# Fitting a helical minibinder to a transposase surface

How can a small protein cover a surface where aromatic and aliphatic side chains lie among charges and amides? Burying nonpolar groups is generally favorable, but polar groups that lose their water need new partners. The target posing this problem is an IS200/IS605 family transposase from Bacteroidota, possibly a single domain of it.

Target sequence: MKRNYIALHVHLIWTTKNKTPFLEAKYRYPLLEHIRETALLKGIKIRIVNGVEDHLHCLVSLHPTQSIADVMKSIKGESSRWINQQRWFGKDFEWQDGYGAISVSPQHFARTTQYIFNQEVHHASQNLEDELKIFEQFADEIE

Starting binder, 64 residues: MLKELNGVIEDLMDVFYAMKKMEQRAGGGIARKFHKAAEDLQPILNTLFDVQEELEKEEARRNQ

Folding the sequences together gives this model.
């Protein structure tokens, strides 16, 4: 039987509401684990998810029946619900509305993984606005 | 070789994130040792990402 051969990779970025730096390491690393575990249960193939205090990056490989919108809704919805169940912040946690998404060619898969892996090092030398400029250079704003 | 390397990278990333999580739960000197272990693993992973990128480029050229 012939199978489909799919290499559709997307680099996703999203931020906390108002870029509030809620995601200190002690909260972030359990959150990253939860995102990986719940995404797996839903058939969302995450290569890596990582980030810093005010935003996360995720590299996903899309199944042909998945949309970017559904993947983002699933990840953001489940993770915010779970964070609020933890009662970490004394108030409700929210992600900022919206997300960035850019396609990743197979030849750039490893480099993009590396970029996401090194987020704490990158943020020692650049901020969120500089990262968003990279996305803006290659992407259209879509509501 | 790409498939085997990808598996090694995924295993090492799992180890890295496990150590970061344990670092956050531990206190004092134990947390510093987990931090050091994760910090030492980071350049190893970065080298493997570089190798994977080169192998990806080689495979793309052979298929043209």
């Amino acid at each position: 039987m012939k199978r489909n051969y799919i290499a559709l990779h997307v680099h996703l970025i999203w931020t906390t509401k108002n870029k509030t730096p809620f995601l200190e390491a002690k909260y972030r690393y359990p959150l990253l684990e939860h995102i990986r575990e719940t995404a797996l249960l839903k058939g969302i193939k995450i290569r890596i998810v990582n980030g810093v205090e005010d935003h996360l990056h995720c590299l996903v490989s899309l199944h042909p029946t998945q949309s970017i919108a559904d993947v983002m809704k699933s990840i953001k919805g489940e993770s915010s619900r779970w964070i609020n169940q933890q009662r970490w912040f004394g108030k409700d946690f929210e992600w900022q509305d919206g997300y960035g998404a850019i396609s990743v060619s197979p030849q750039h898969f490893a480099r993009t993984t590396q970029y996401i892996f090194n987020q704490e090092v990158h943020h020692a030398s650049q901020n969120l606005e500089d990262e968003l400029k990279i996305f803006e250079q290659f992407a259209d704003e879509i509501e | 070789m790409l498939k085997e390397l990808n598996g090694v990278i995924e295993d090492l990333m799992d180890v890295f994130y496990a150590m970061k999580k344990m670092e956050q739960r531990a206190g004092g000197g134990i947390a510093r040792k987990f931090h050091k272990a994760a910090e030492d693993l980071q350049p190893i992973l970065n080298t493997l990402f570089d190798v994977q990128e080169e192998l990806e480029k080689e495979e793309a050229r052979r298929n043209q």

All structures and outcomes here are computed rather than measured. Each round makes substitutions in the current lead, the best design so far, and is compared with it. Residues belong to the binder unless marked as the target's.

## The centre and the end of helix 2

Round 1. What does M13D/E53I do? M13, in helix 1, rests against target R47, I48 and T113, while E53, in helix 2, grazes target Q107, A110 and R111.

Prediction: The modelled interface deteriorates sharply. D13 keeps only target I48, and I53 meets target A110 and R111. Burying a short carboxylate in place of methionine is probably costly, though neither substitution is isolated.

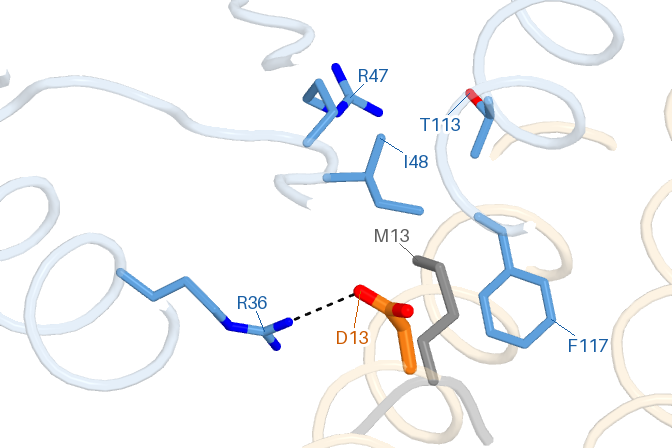
M13D near target R47, I48 and T113, with the old side chain gray, the new one orange and target residues blue. Each close-up shows one of several predicted models, with close polar atoms joined by dashes; the text follows the consensus of the predictions, so the two can differ.

Round 2. A60, in helix 2, touches target Q107. What follows from A60T?

Prediction: Predicted binding is essentially unchanged, and A60 stays. Threonine only brushes target Q107, suggesting a peripheral position.

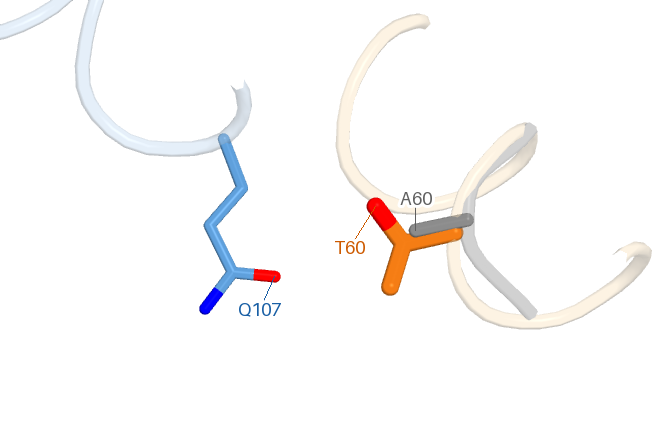
A60T beside target Q107.

Round 3. What about E53A, which trims the glutamate skimming target Q107, A110 and R111?

Prediction: Predicted affinity is higher, and E53A enters the current lead. A53 settles against target R111, and E56 gains contact with target F109. A small, helix-favoring residue may let this end sit closer.

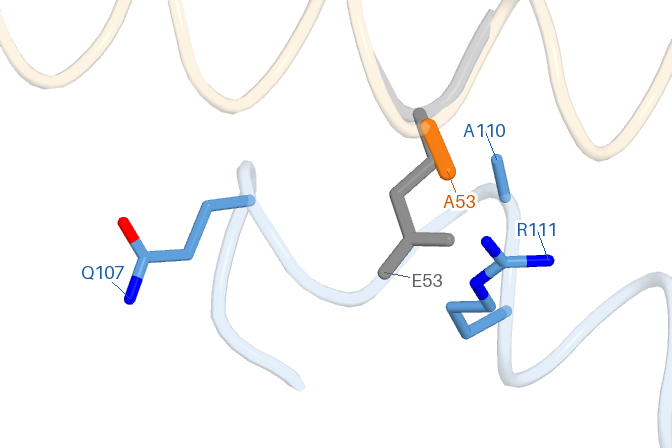
E53A with target Q107, A110 and R111.

## Along helix 2

Round 4. F49 lies against target T113, Q114 and F117, while D50 forms a salt bridge with target R111 and a hydrogen bond to target Q114. How does F49T/D50W fare?

Prediction: The pair is predicted to be severely damaging and is dropped. The variant cannot be placed reliably, so its contacts are unknown. Losing the ring, losing the charge or adding bulk could each contribute.

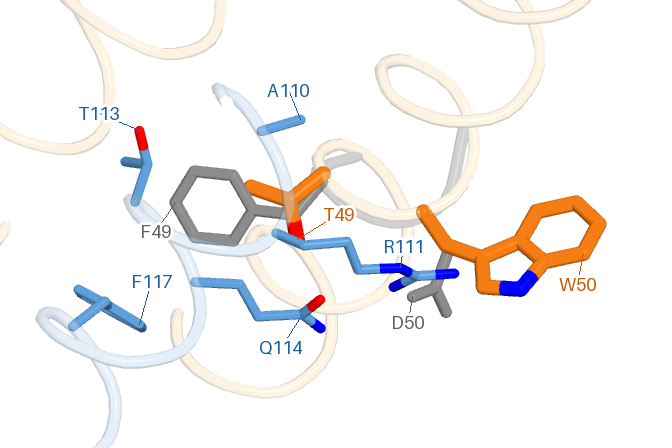
F49T/D50W laid onto the earlier design's pose, near target R111, T113, Q114 and F117.

Round 5. N46 hydrogen-bonds to target Q114 and N118. What happens with N46A?

Prediction: Predicted binding is greatly reduced, so N46 remains. Alanine hardly reaches target Q114, and D50 also loses its bond to that residue. The amide appears to anchor a polar network.

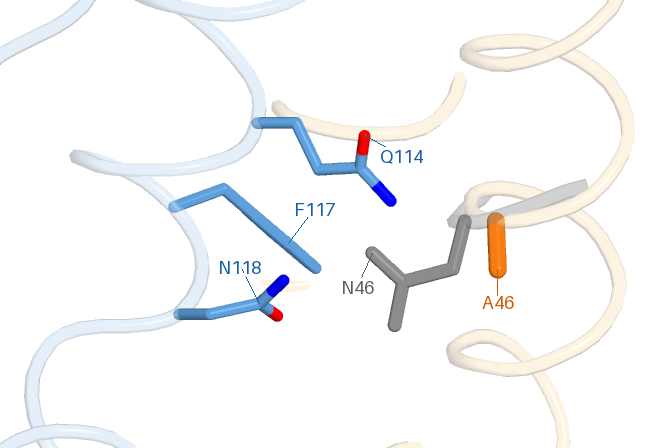
N46A near target Q114, F117 and N118.

Round 6. L45 touches target F117. E56 contacts target Q107, F109 and A110, hydrogen-bonding to the backbone of the latter two. What does L45T/E56W bring?

Prediction: The modelled interface deteriorates, and neither substitution is kept. T45 still touches target F117, but W56 shifts to target P106 and Q107 without the backbone bonds. Their loss may matter, as may the smaller side chain at 45.

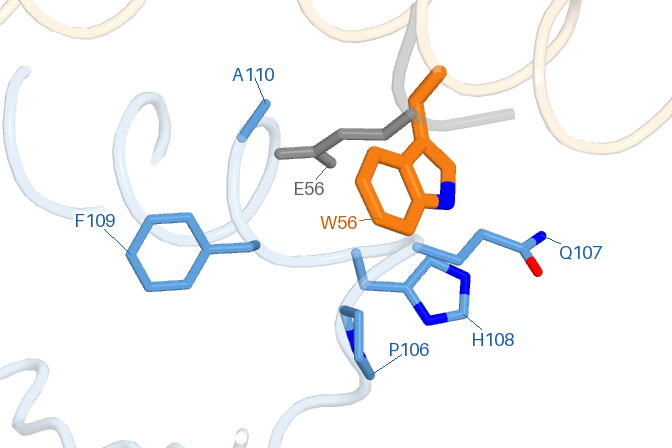
E56W beside target P106 through A110.

## The nonpolar middle

Round 7. Y17, in helix 1, lies among target Y29, R36 and I48 and hydrogen-bonds to target N50. How does Y17R compare?

Prediction: Predicted affinity is lower, and the current lead stands. R17 contacts only target R36, bringing like charges together. Repulsion and lost aromatic packing are plausible causes.

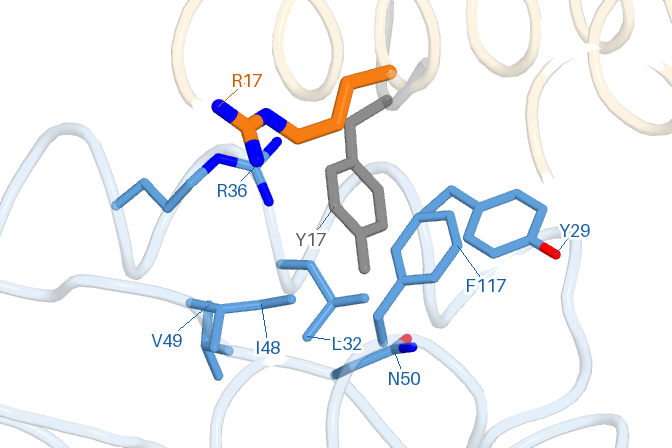
Y17R among target Y29, R36, I48 and N50.

Round 8. What of M13E/Y17L, replacing both the methionine on target R47, I48 and T113 and that same tyrosine?

Prediction: The pair is predicted to destabilize the complex strongly and is discarded. E13 forms a salt bridge with target R47 as E10 loses its own. L17 touches target Y29 and R36, but neither new residue reaches target I48. The new ion pair seemingly cannot repay the lost packing.

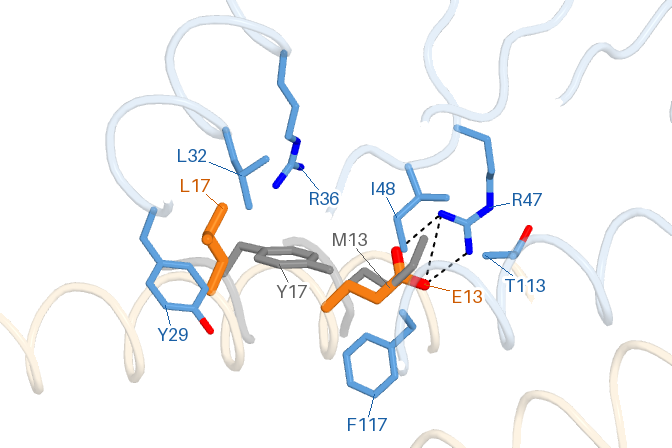
M13E/Y17L near target Y29, R36, R47 and I48.

Round 9. L45 sits against target F117. What is the effect of L45F?

Prediction: Predicted affinity is much lower, so leucine stays. F45 still meets target F117, but N6 and M13 lose target R47, and Y17 loses target I48. The larger ring may push helix 1 out of position.

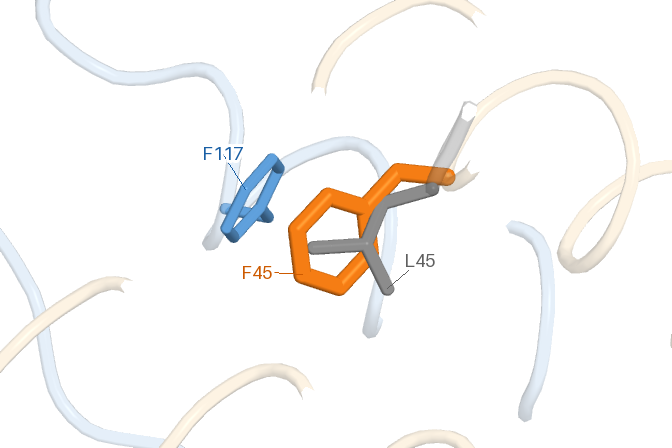
L45F beside target F117.

## Helix 1 around target Y29

Round 10. K21 forms a salt bridge with target E33. What does K21R do?

Prediction: The modelled interface improves, and K21R joins E53A in the current lead. Arginine keeps the salt bridge and also lies against target Y29, which probably explains the gain.

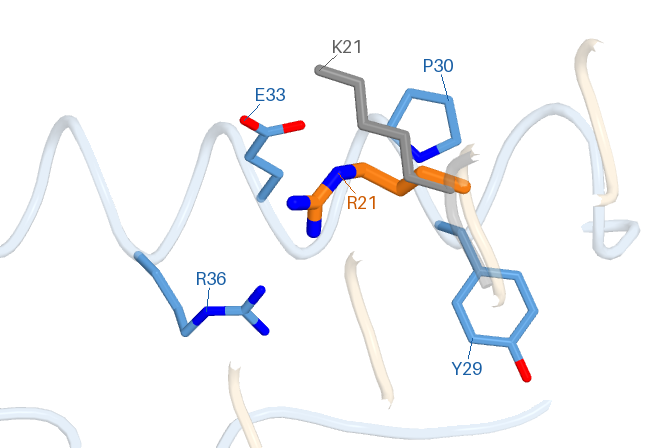
K21R with target Y29, E33 and R36.

Round 11. K20 leans on target Y29. How does K20W fare?

Prediction: Predicted binding is sharply reduced, and lysine is retained. W20 touches target Y29 and L32, but Y17 loses its contact with target Y29 and its bond to target N50. Tryptophan seems to crowd its neighbor.

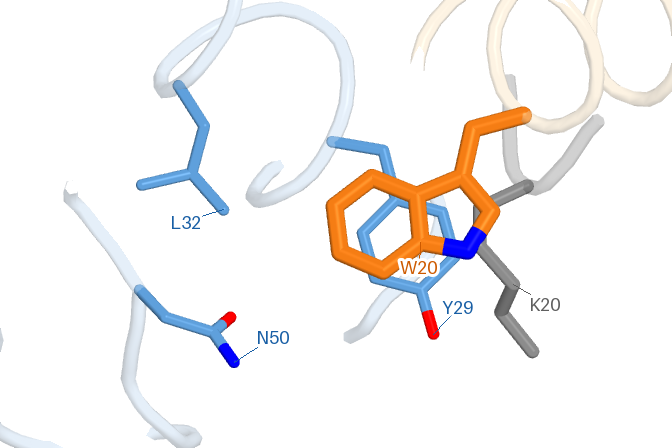
K20W near target Y29, L32 and N50.

Round 12. Y17 now contacts target Y29, L32 and F117 and hydrogen-bonds to target N50. Q52, in helix 2, bonds to target R47 and touches target A110. What follows from Y17F/Q52A?

Prediction: The pair is predicted to be advantageous, and both substitutions carry forward. F17 gives up the hydrogen bond but keeps its neighbors and adds target I48. A52 only grazes target A110, and M13 gains target F117. Better nonpolar packing may outweigh the lost polar contacts, though neither substitution can be credited alone.

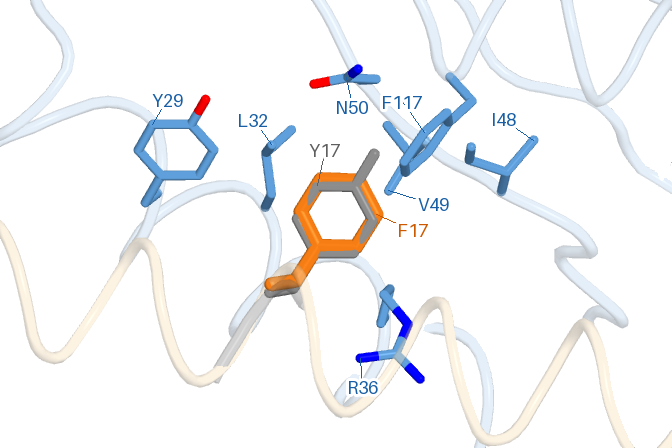
Y17F among target Y29, L32, I48, N50 and F117.

Round 13. Q24 touches target A25, K26 and Y29. What about Q24M?

Prediction: The substitution is predicted to be tolerated, without a clear gain, so Q24 stays. Methionine keeps target A25 and K26 but loses target Y29, suggesting an undemanding edge position.

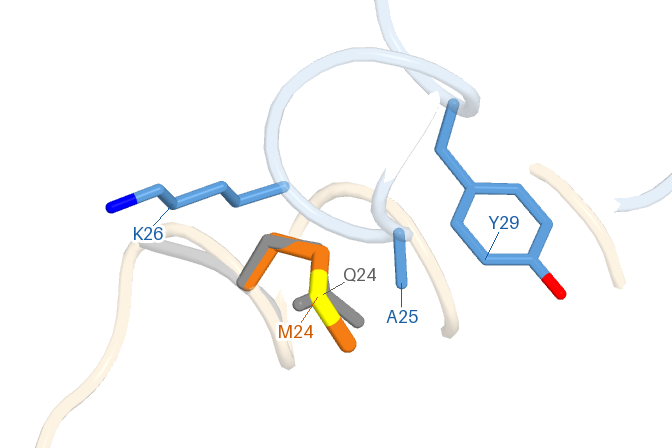
Q24M with target A25, K26 and Y29.

## The polar borders

Round 14. E56 contacts target Q107, F109 and A110, with a hydrogen bond to the backbone of target A110. What happens with E56L?

Prediction: It is predicted to destabilize the complex and is not kept. Leucine touches only target Q107. Like tryptophan earlier, its side chain cannot accept a backbone hydrogen bond, which likely contributes.

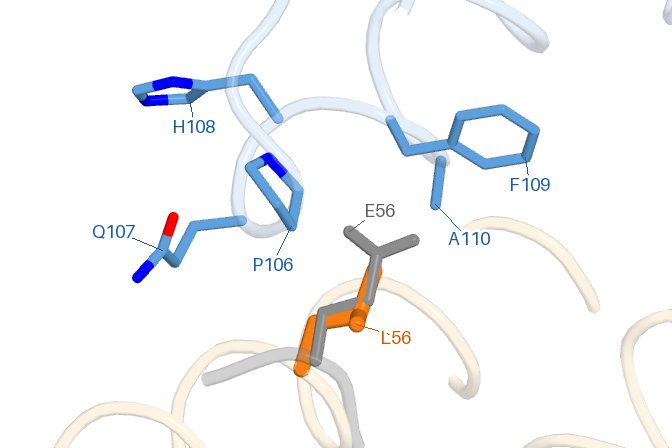
E56L near target Q107, F109 and A110.

Round 15. N6, in helix 1, hydrogen-bonds to target R47. R21 touches target Y29 and pairs with target E33, close to the positive target R36. How does N6D/R21I compare?

Prediction: Predicted binding is about unchanged, and the current lead holds. D6 forms a salt bridge with target R47, while I21 touches target Y29 and E33 without an ion pair. Packing may matter more than charge at 21, or the substitutions may offset each other.

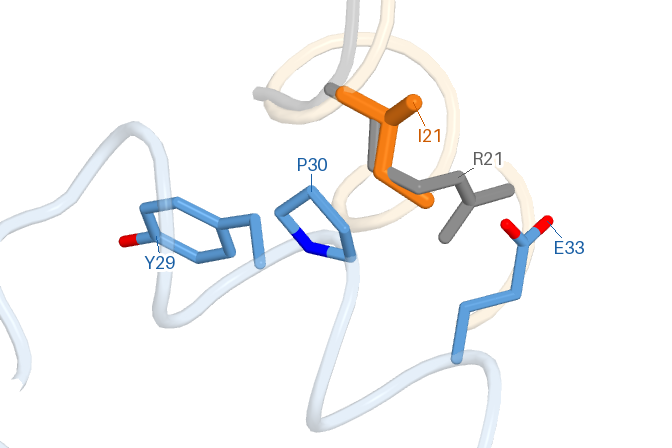
R21I with target Y29, P30 and E33.

Round 16. E10, in helix 1, now scarcely meets target R47, and L45 rests on target F117. What does E10K/L45W do?

Prediction: The modelled interface deteriorates greatly, and both are dropped. K10 has no lasting contact. W45 keeps target F117 and bonds to target N118, but N6 and M13 lose target R47. The resemblance to L45F points to excess bulk, although the charge reversal may contribute.

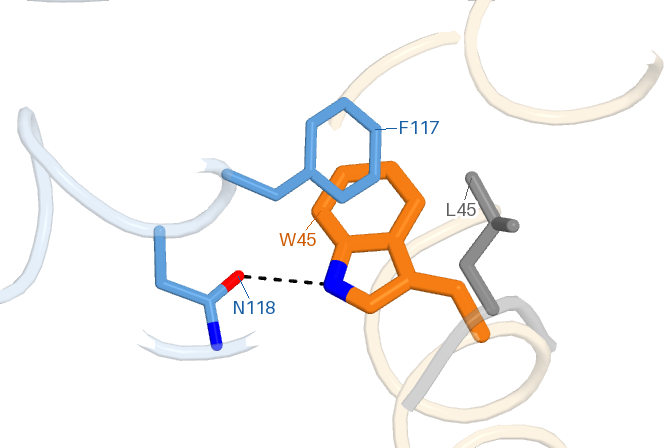
L45W beside target F117 and N118.

## The whole interface

The best design overall carries Y17F/K21R/Q52A/E53A. Its interface is modelled with confidence, and predicted binding is greatly improved over the start.

Final sequence: MLKELNGVIEDLMDVFFAMKRMEQRAGGGIARKFHKAAEDLQPILNTLFDVAAELEKEEARRNQ

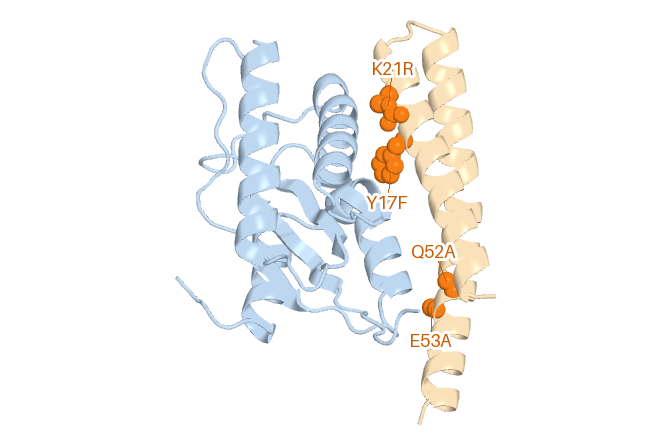
The final complex, with the target pale blue, the binder pale orange and the side chains of Y17F/K21R/Q52A/E53A as orange spheres.

The predictions favor a closely fitted nonpolar centre: methionine at 13, aromatic rings at 17 and 49, and leucine at 45, together covering target Y29, L32, I48, T113 and F117. The evidence for 13 and 49 comes only from paired substitutions.

Around that centre, they favor an amide at 46 for target Q114 and N118, a carboxylate at 56 for the target backbone, alanine at 53, and a side chain at 21 that reaches both target Y29 and E33. Positions 24 and 60 appear more permissive. The predictions argue against charges at 13 or 17, large rings at 20 or 45, and nonpolar replacements at 46 or 56.